# Designing a minibinder for an N-acetyltransferase domain

The target is the N-acetyltransferase domain of the probable GMP synthase [glutamine-hydrolyzing] from Helicobacter hepaticus.

Target sequence: MQIQEAFKHIGKAQTIQRLVEIWEEGARATHKDLSENEIAGMREEIREAILKSKNLLIAQKNEEWLGFIEIEKNEIAMLFVVPKAFRKGVGKALLKEAFMRYLGAFEVIKVNSLEWALGFYQALGFAKTGKKPIPAGSAGAFSPELIPLSIARE

Starting binder sequence: DEEEEEERRELARLFRLAFDRLLEAAREAARDSGEDDDDIEDRVLRFMRKNRIRMARAFERARSGRSGLSESEIADIFAEEFLRESR

The two are predicted to dock like this:
């Protein structure tokens, strides 16, 4: 499995389309209560976020894209894995590379986690910050409730 | 901005150097324990994330000539520290 910068391999529009598809597959698998209208409403916000991103990595096996991570300064802004690759270390591999490339110099590394993903991040050393959960709808009309986590300097 | 990106890329290279050295040391130390290779890597990565600022500063001192240690020697020092904390 290789971790590579997203925009080095194919045309930018094709890359964005492929990443949105990965997000969509992951969202459907983890948020089964989302309607097609809700997914469609979020899709444009995700596309715009990917378009503006500068620190975006793709997990690839052979020619198949399995997931991506997007880093904004000291924050893991997005981390999505295709459902068929769940529990195969894809998310961990993406975060490993993002740490080495983007996050290592920051005193605080942050992520806003879904509740079902807490175990994944806590196993990697993240802890709850003690801040209140971010309410559903805060990052967009259909955004889920998120729990702030961090790895702080000791 | 281009200078900042170059500094980040250099730090990324140095973190990879440290990771490879720590992983090598961890695998050797765990040779007879039967510990799974993924678990060994996880312990190394947790150590590096915890100590990232100390490592970054040590590497910066070496690059500026202020430490008297090479990048490889710094990686060796952190590998030894990792092994001590793993006991």
């Amino acid at each position: 499995m290789q971790i590579q910068e997203a925009f080095k391999h194919i045309g930018k529009a094709q890359t964005i389309q492929r990443l949105v598809e990965i997000w969509e597959e992951g969202a459907r698998a983890t948020h089964k209560d989302l309607s097609e209208n809700e997914i469609a409403g979020m899709r444009e916000e995700i596309r715009e976020a990917i378009l503006k991103s500068k620190n975006l990595l793709i997990a690839q096996k052979n020619e198949e894209w399995l997931g991506f991570i997007e880093i904004e300064k000291n924050e893991i802004a997005m981390l999505f894995v295709v459902p068929k690759a769940f529990r195969k270390g894809v998310g961990k591999a993406l975060l490993k590379e993002a740490f080495m490339r983007y996050l290592g110099a920051f005193e605080v590394i942050k992520v806003n986690s879904l509740e079902w993903a807490l175990g994944f991040y806590q196993a990697l050393g993240f802890a709850k910050t003690g801040k209140k959960p971010i309410p559903a709808g805060s990052a967009g009309a259909f955004s889920p409730e998120l729990i702030p986590l961090s790895i702080a300097r000791e | 901005d281009e200078e900042e990106e170059e500094e980040r890329r250099e730090l990324a290279r140095l973190f990879r150097l440290a990771f490879d050295r720590l992983l090598e040391a961890a695998r050797e130390a765990a040779r007879d324990s039967g510990e799974d290779d993924d678990d060994i890597e996880d312990r190394v990565l947790r150590f590096m994330r915890k100590n990232r600022i100390r490592m970054a500063r040590a590497f910066e001192r070496a690059r500026s000539g202020r430490s008297g240690l090479s990048e490889s020697e710094i990686a060796d020092i952190f590998a030894e520290e990792f092994l001590r904390e793993s006991r």

Nothing here has been measured; every structure and every effect on binding is a model's prediction.

## Design 1: R52G

R52, in the binder's second helix, lies against target F99, G104 and I109 and hydrogen-bonds to the backbone of F106, E107 and I151. For the R52G variant, predicted binding deteriorates, so the starting sequence remains the working design.

The model finds no reliable placement for the variant. Glycine removes the entire side chain and favors helices poorly, and either could explain the loss.

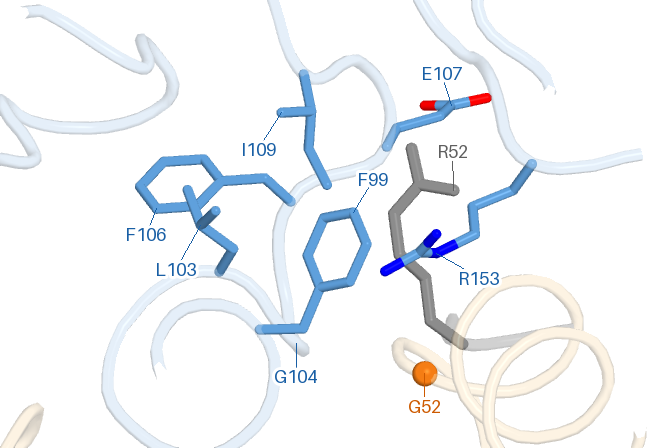
Binder swap R52G near target F99, G104 and I109, with the old side chain in gray, the new residue in orange and target residues in blue. These views use one predicted model apiece and draw its polar contacts as dashes; the discussion ignores those that don't recur across predictions.

## Design 2: R8V, R49K, I53A

Binder R8 touches target R101 and Y102, binder R49 meets target F99 and L124 and bonds to the latter's backbone, and binder I53 touches target E107 and R153. Applied to the working design, the swaps are predicted to disfavor binding and are dropped.

The bound arrangement is uncertain, and no single swap can be blamed.

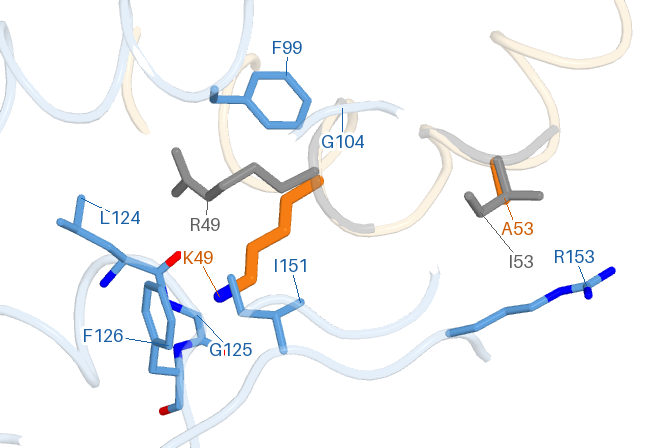
Binder swaps R49K and I53A, overlaid on the earlier design's pose, near target F99, L124 and R153.

## Design 3: E7A, D38S, R49L

Binder E7 and D38 make no lasting target contact, while R49 rests on target F99 and L124. Carrying these swaps, the modelled complex appears far more stable, and this becomes the working design.

Binder A7 and S38 also lack lasting contacts, and L49 keeps only target F99. Nearby, binder F15, R16 and L45 gain packing on target F99, M100 and L124, respectively. Leucine may suit this nonpolar patch better than arginine, although removing two acidic side chains could also contribute.

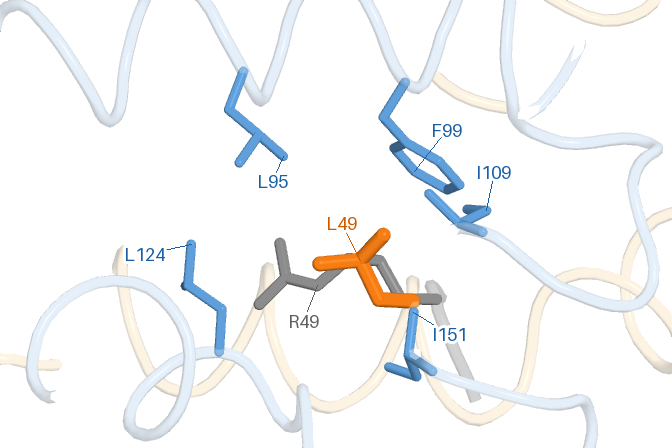
Binder swap R49L among target L95, F99, I109, L124 and I151.

## Design 4: A12I, F19S, K50V

Binder A12 grazes target M100 and R101, F19 rests on target K96 and M100, and K50 brushes target I151 and E154. Under these swaps, predicted affinity goes down sharply, and the working design stands.

Binder I12 and V50 make closer contact, but S19 scarcely reaches its neighbors, and binder E41 loses its salt bridge to target K96. Losing the aromatic cover over target M100 is a plausible cause, though it is not isolated.

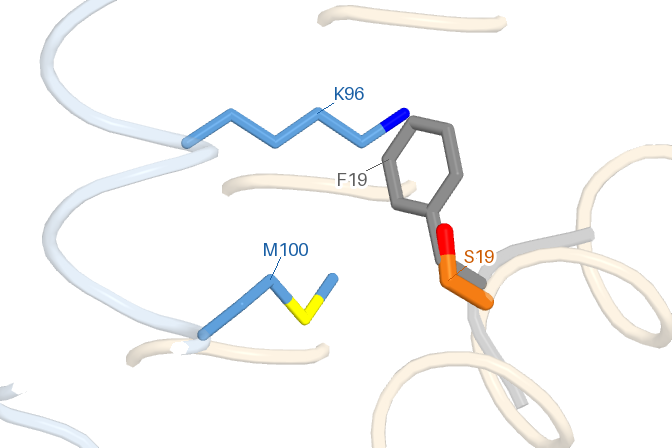
Binder swap F19S beside target K96 and M100.

## Design 5: E41R, M48I, K50Y

Binder E41 pairs with target K96, M48 sits on target F99, and K50 skims target I151 and E154. With these swaps, the computed complex seems much more loosely bound, so none is kept.

No dependable bound structure emerges. Arginine at binder position 41 may repel the lysine that glutamate attracts, but the other swaps could matter as much.

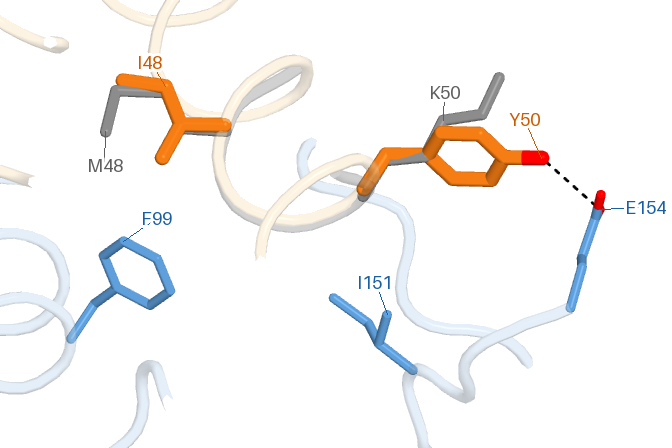
Binder swaps K50Y and M48I near target F99, I151 and E154.

## Design 6: D42E, R52M, R54Y

Binder D42 and R54 form salt bridges with target K92 and E154, respectively, while R52 bonds to the target backbone. The predicted verdict on these swaps is strongly destabilizing for binding, and they are discarded.

Binder E42 keeps its bridge, and Y54 hydrogen-bonds to target R153. Binder M52 packs broadly but makes none of arginine's backbone hydrogen bonds. Together with R52G, this suggests that the site needs hydrogen-bond donors as well as bulk.

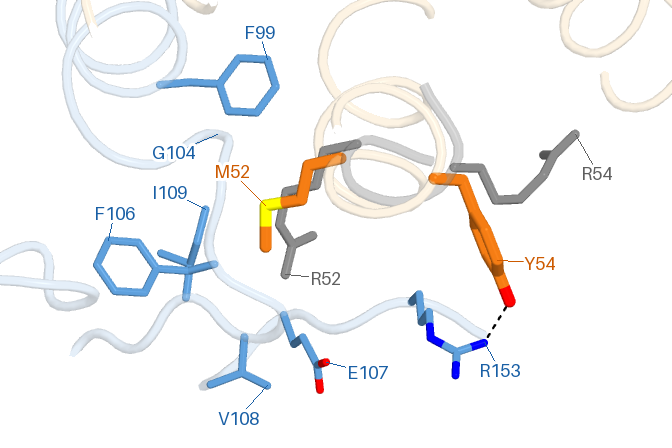
Binder swaps R52M and R54Y near target F99, F106, E107 and R153.

## Design 7: L45Y, M48I, R54K

Binder L45 touches target K96, F99 and L124, M48 touches target F99, and R54 pairs with target E154. For this variant, binding is expected to deteriorate greatly, leaving the working design in place.

Binder Y45 adds a hydrogen bond to the backbone of target L124, I48 reaches target M100, and K54 has no steady partner. Binder F15 loses target F99 and M100, so the larger or differently branched side chains may displace the first helix.

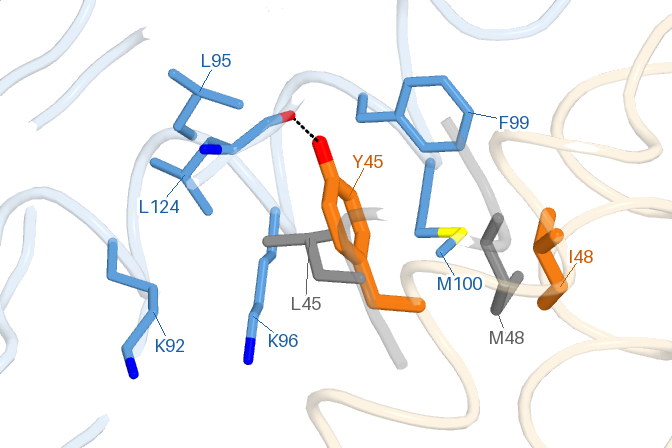
Binder swaps L45Y and M48I near target K96, F99, M100 and L124.

## Design 8: R54S

Binder R54 lies against target E154 and forms a salt bridge with it. Applied to the working design, R54S is roughly binding-neutral in the model and is not adopted.

Binder S54 has no lasting contact, while R8 gains contacts with target R101 and Y102. The bridge seems dispensable, which points toward the other swaps as the cause of the losses in designs 6 and 7.

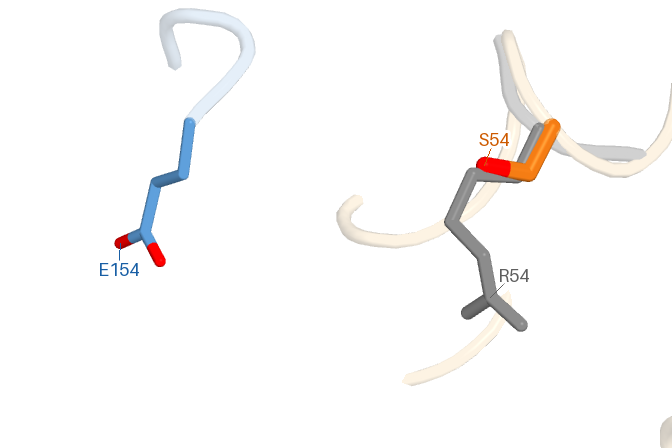
Binder swap R54S beside target E154.

## Design 9: F15I, R16N, D42N

Binder F15 covers target F99, M100 and G104. Binder R16 pairs with target E97 and touches M100, and binder D42 pairs with target K92. Carrying these swaps, the predicted complex appears less stable than the working design, which is retained.

Binder I15 no longer reaches target G104, while N16 and N42 hydrogen-bond to target K96 and K92, respectively. Binder E41 also loses its bridge. Trading charge pairs for neutral hydrogen bonds may be costly, as may removing the ring.

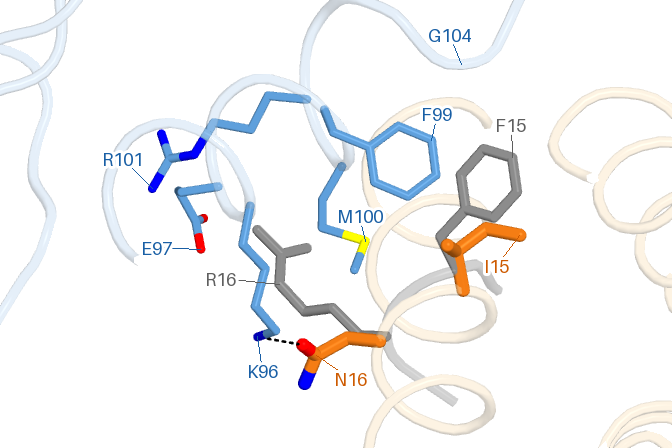
Binder swaps F15I and R16N near target K96, E97, F99, M100 and G104.

## Design 10: I53R

Binder I53 nestles against target A105, E107 and R153. Under I53R, computed affinity goes down, so isoleucine stays.

Arginine gains a salt bridge to target E107 and a hydrogen bond to the backbone of A105, but stops packing against R153. These polar contacts may not repay the cost of ordering a flexible side chain and stripping its water.

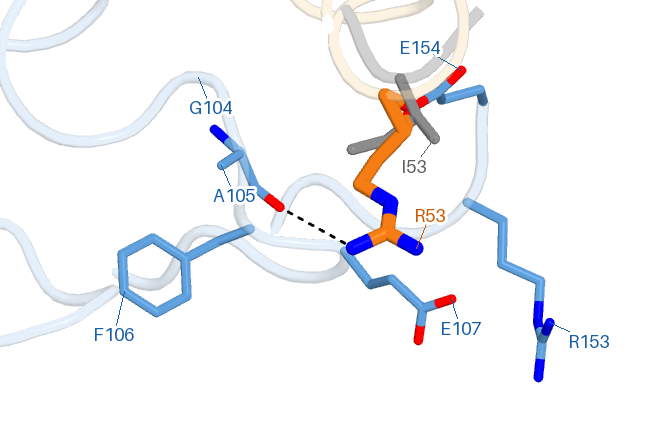
Binder swap I53R near target A105, F106, E107 and R153.

## Design 11: E41Q, N51K, R52Y

Binder E41 pairs with target K96, N51 grazes target E154, and R52 bonds to the backbone of target F106, E107 and I151. With these swaps, the modelled complex seems far more loosely bound, and they are set aside.

The variant cannot be placed with confidence. Tyrosine cannot reproduce arginine's array of donors, which fits the earlier losses at binder position 52, though neutralizing E41 may contribute.

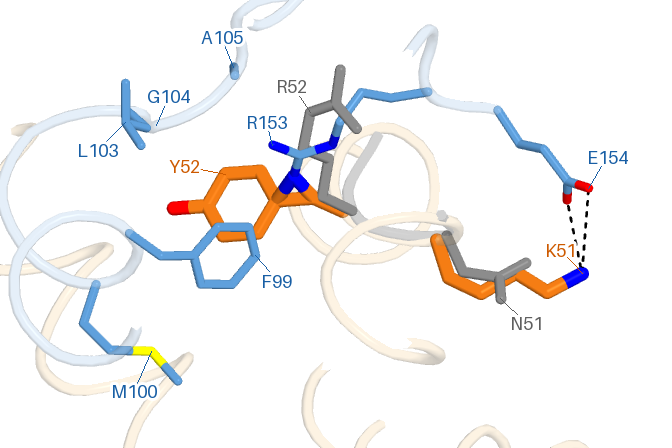
Binder swaps R52Y and N51K near target F99, G104, R153 and E154.

## Design 12: L49F

Binder L49 packs only against target F99. The predicted verdict on L49F is stabilizing for binding, and the swap joins the working design.

The ring reaches target L95, F99, I109, L124, F126 and I151, apparently filling a hydrophobic pocket that leucine leaves partly empty. Elsewhere, binder S38 gains hydrogen bonds to target K92. Because this swap comes alone, the gain can be assigned to it.

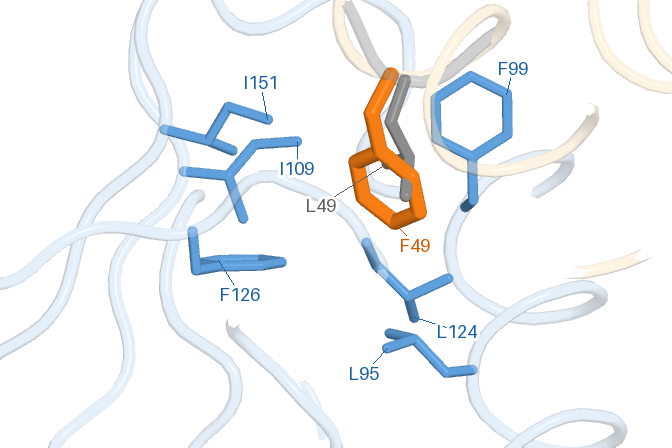
Binder swap L49F among target L95, F99, I109, L124, F126 and I151.

## Design 13: R57Q

Binder R57 sits close to another positive residue, target R153. For the R57Q variant, predicted binding persists about unchanged, and the working design keeps arginine.

Glutamine only brushes target R153. The repulsion it removes is probably small, perhaps because water screens the charges.

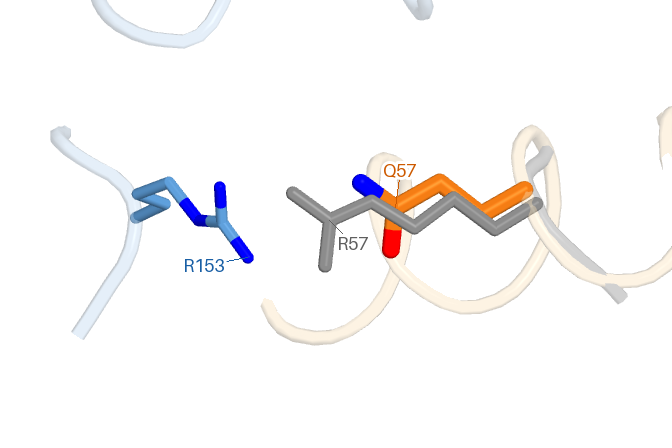
Binder swap R57Q beside target R153.

## Design 14: L45F, K50H, R57N

Binder L45 now touches target K92, K96 and L124, K50 pairs with target E154, and R57 lies near target R153. Applied to the working design, the swaps are predicted to disfavor binding strongly and are rejected.

Binder F45 reaches target F99, H50 loses the salt bridge, and N57 has no steady partner. Binder F15 and F19 lose target F99 and K96, respectively. As in design 7, a ring at position 45 may crowd the first helix, although the lost bridge could also matter.

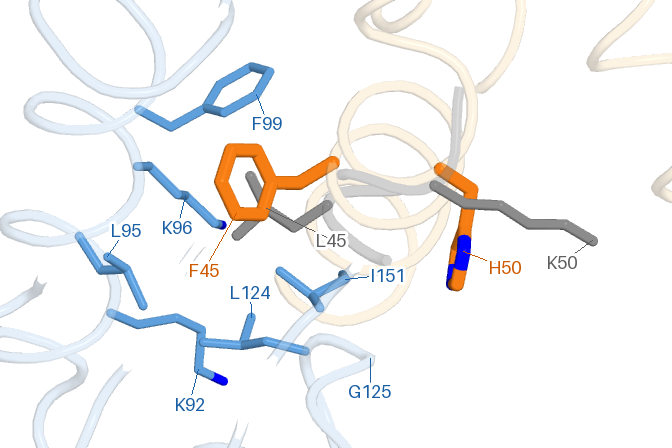
Binder swaps L45F and K50H near target K96, F99, L124 and I151.

## Design 15: A12M, R16Y, M48V

Binder A12 and R16 touch target M100, R16 also pairs with target E97, and M48 rests on target F99. Carrying these swaps, the computed complex appears less stable than the working design, so they are not kept.

Binder M12 adds contact with target R101, Y16 replaces the salt bridge with a hydrogen bond, and V48 still touches target F99. Binder F49 loses target I109 and F126. A less well seated ring or the missing charge pair could account for the result.

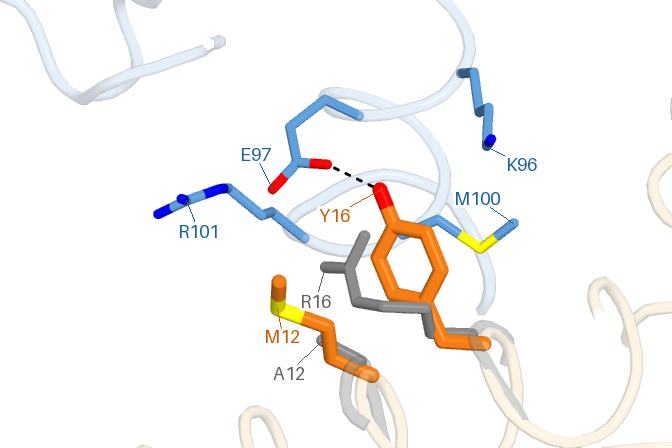
Binder swaps R16Y and A12M near target E97, M100 and R101.

## What the target wants from a binder

The best overall is design 12, which carries E7A, D38S and R49F relative to the start and is predicted to bind far better.

Final sequence: DEEEEEARRELARLFRLAFDRLLEAAREAARDSGEDDSDIEDRVLRFMFKNRIRMARAFERARSGRSGLSESEIADIFAEEFLRESR

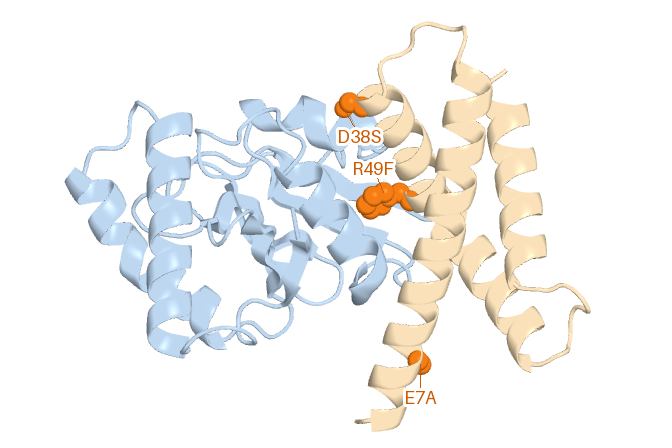
The final complex, with the target in pale blue, the binder in pale orange and the side chains that differ from the start as orange spheres.

The predictions favor a hydrophobic center with polar anchors. The clearest preferences are phenylalanine at binder position 49, filling the pocket beside target F99, and arginine at 52, bonding to the target backbone. At 53, isoleucine is preferred to arginine.

Combined swaps suggest, less firmly, keeping aromatic binder F15 and F19 over target M100, with nonpolar L45 and M48 alongside. They also favor complementary charges: binder R16 facing target E97, binder E41 and D42 near target K92 and K96, and binder K50 facing target E154. Binder positions 54 and 57 tolerate serine and glutamine, respectively.

The predictions argue against replacing binder R52 and, more tentatively, against rings at 45, beta-branched residues at 48 and a positive charge at 41. An added contact does not by itself improve predicted binding, especially when neighboring side chains lose theirs.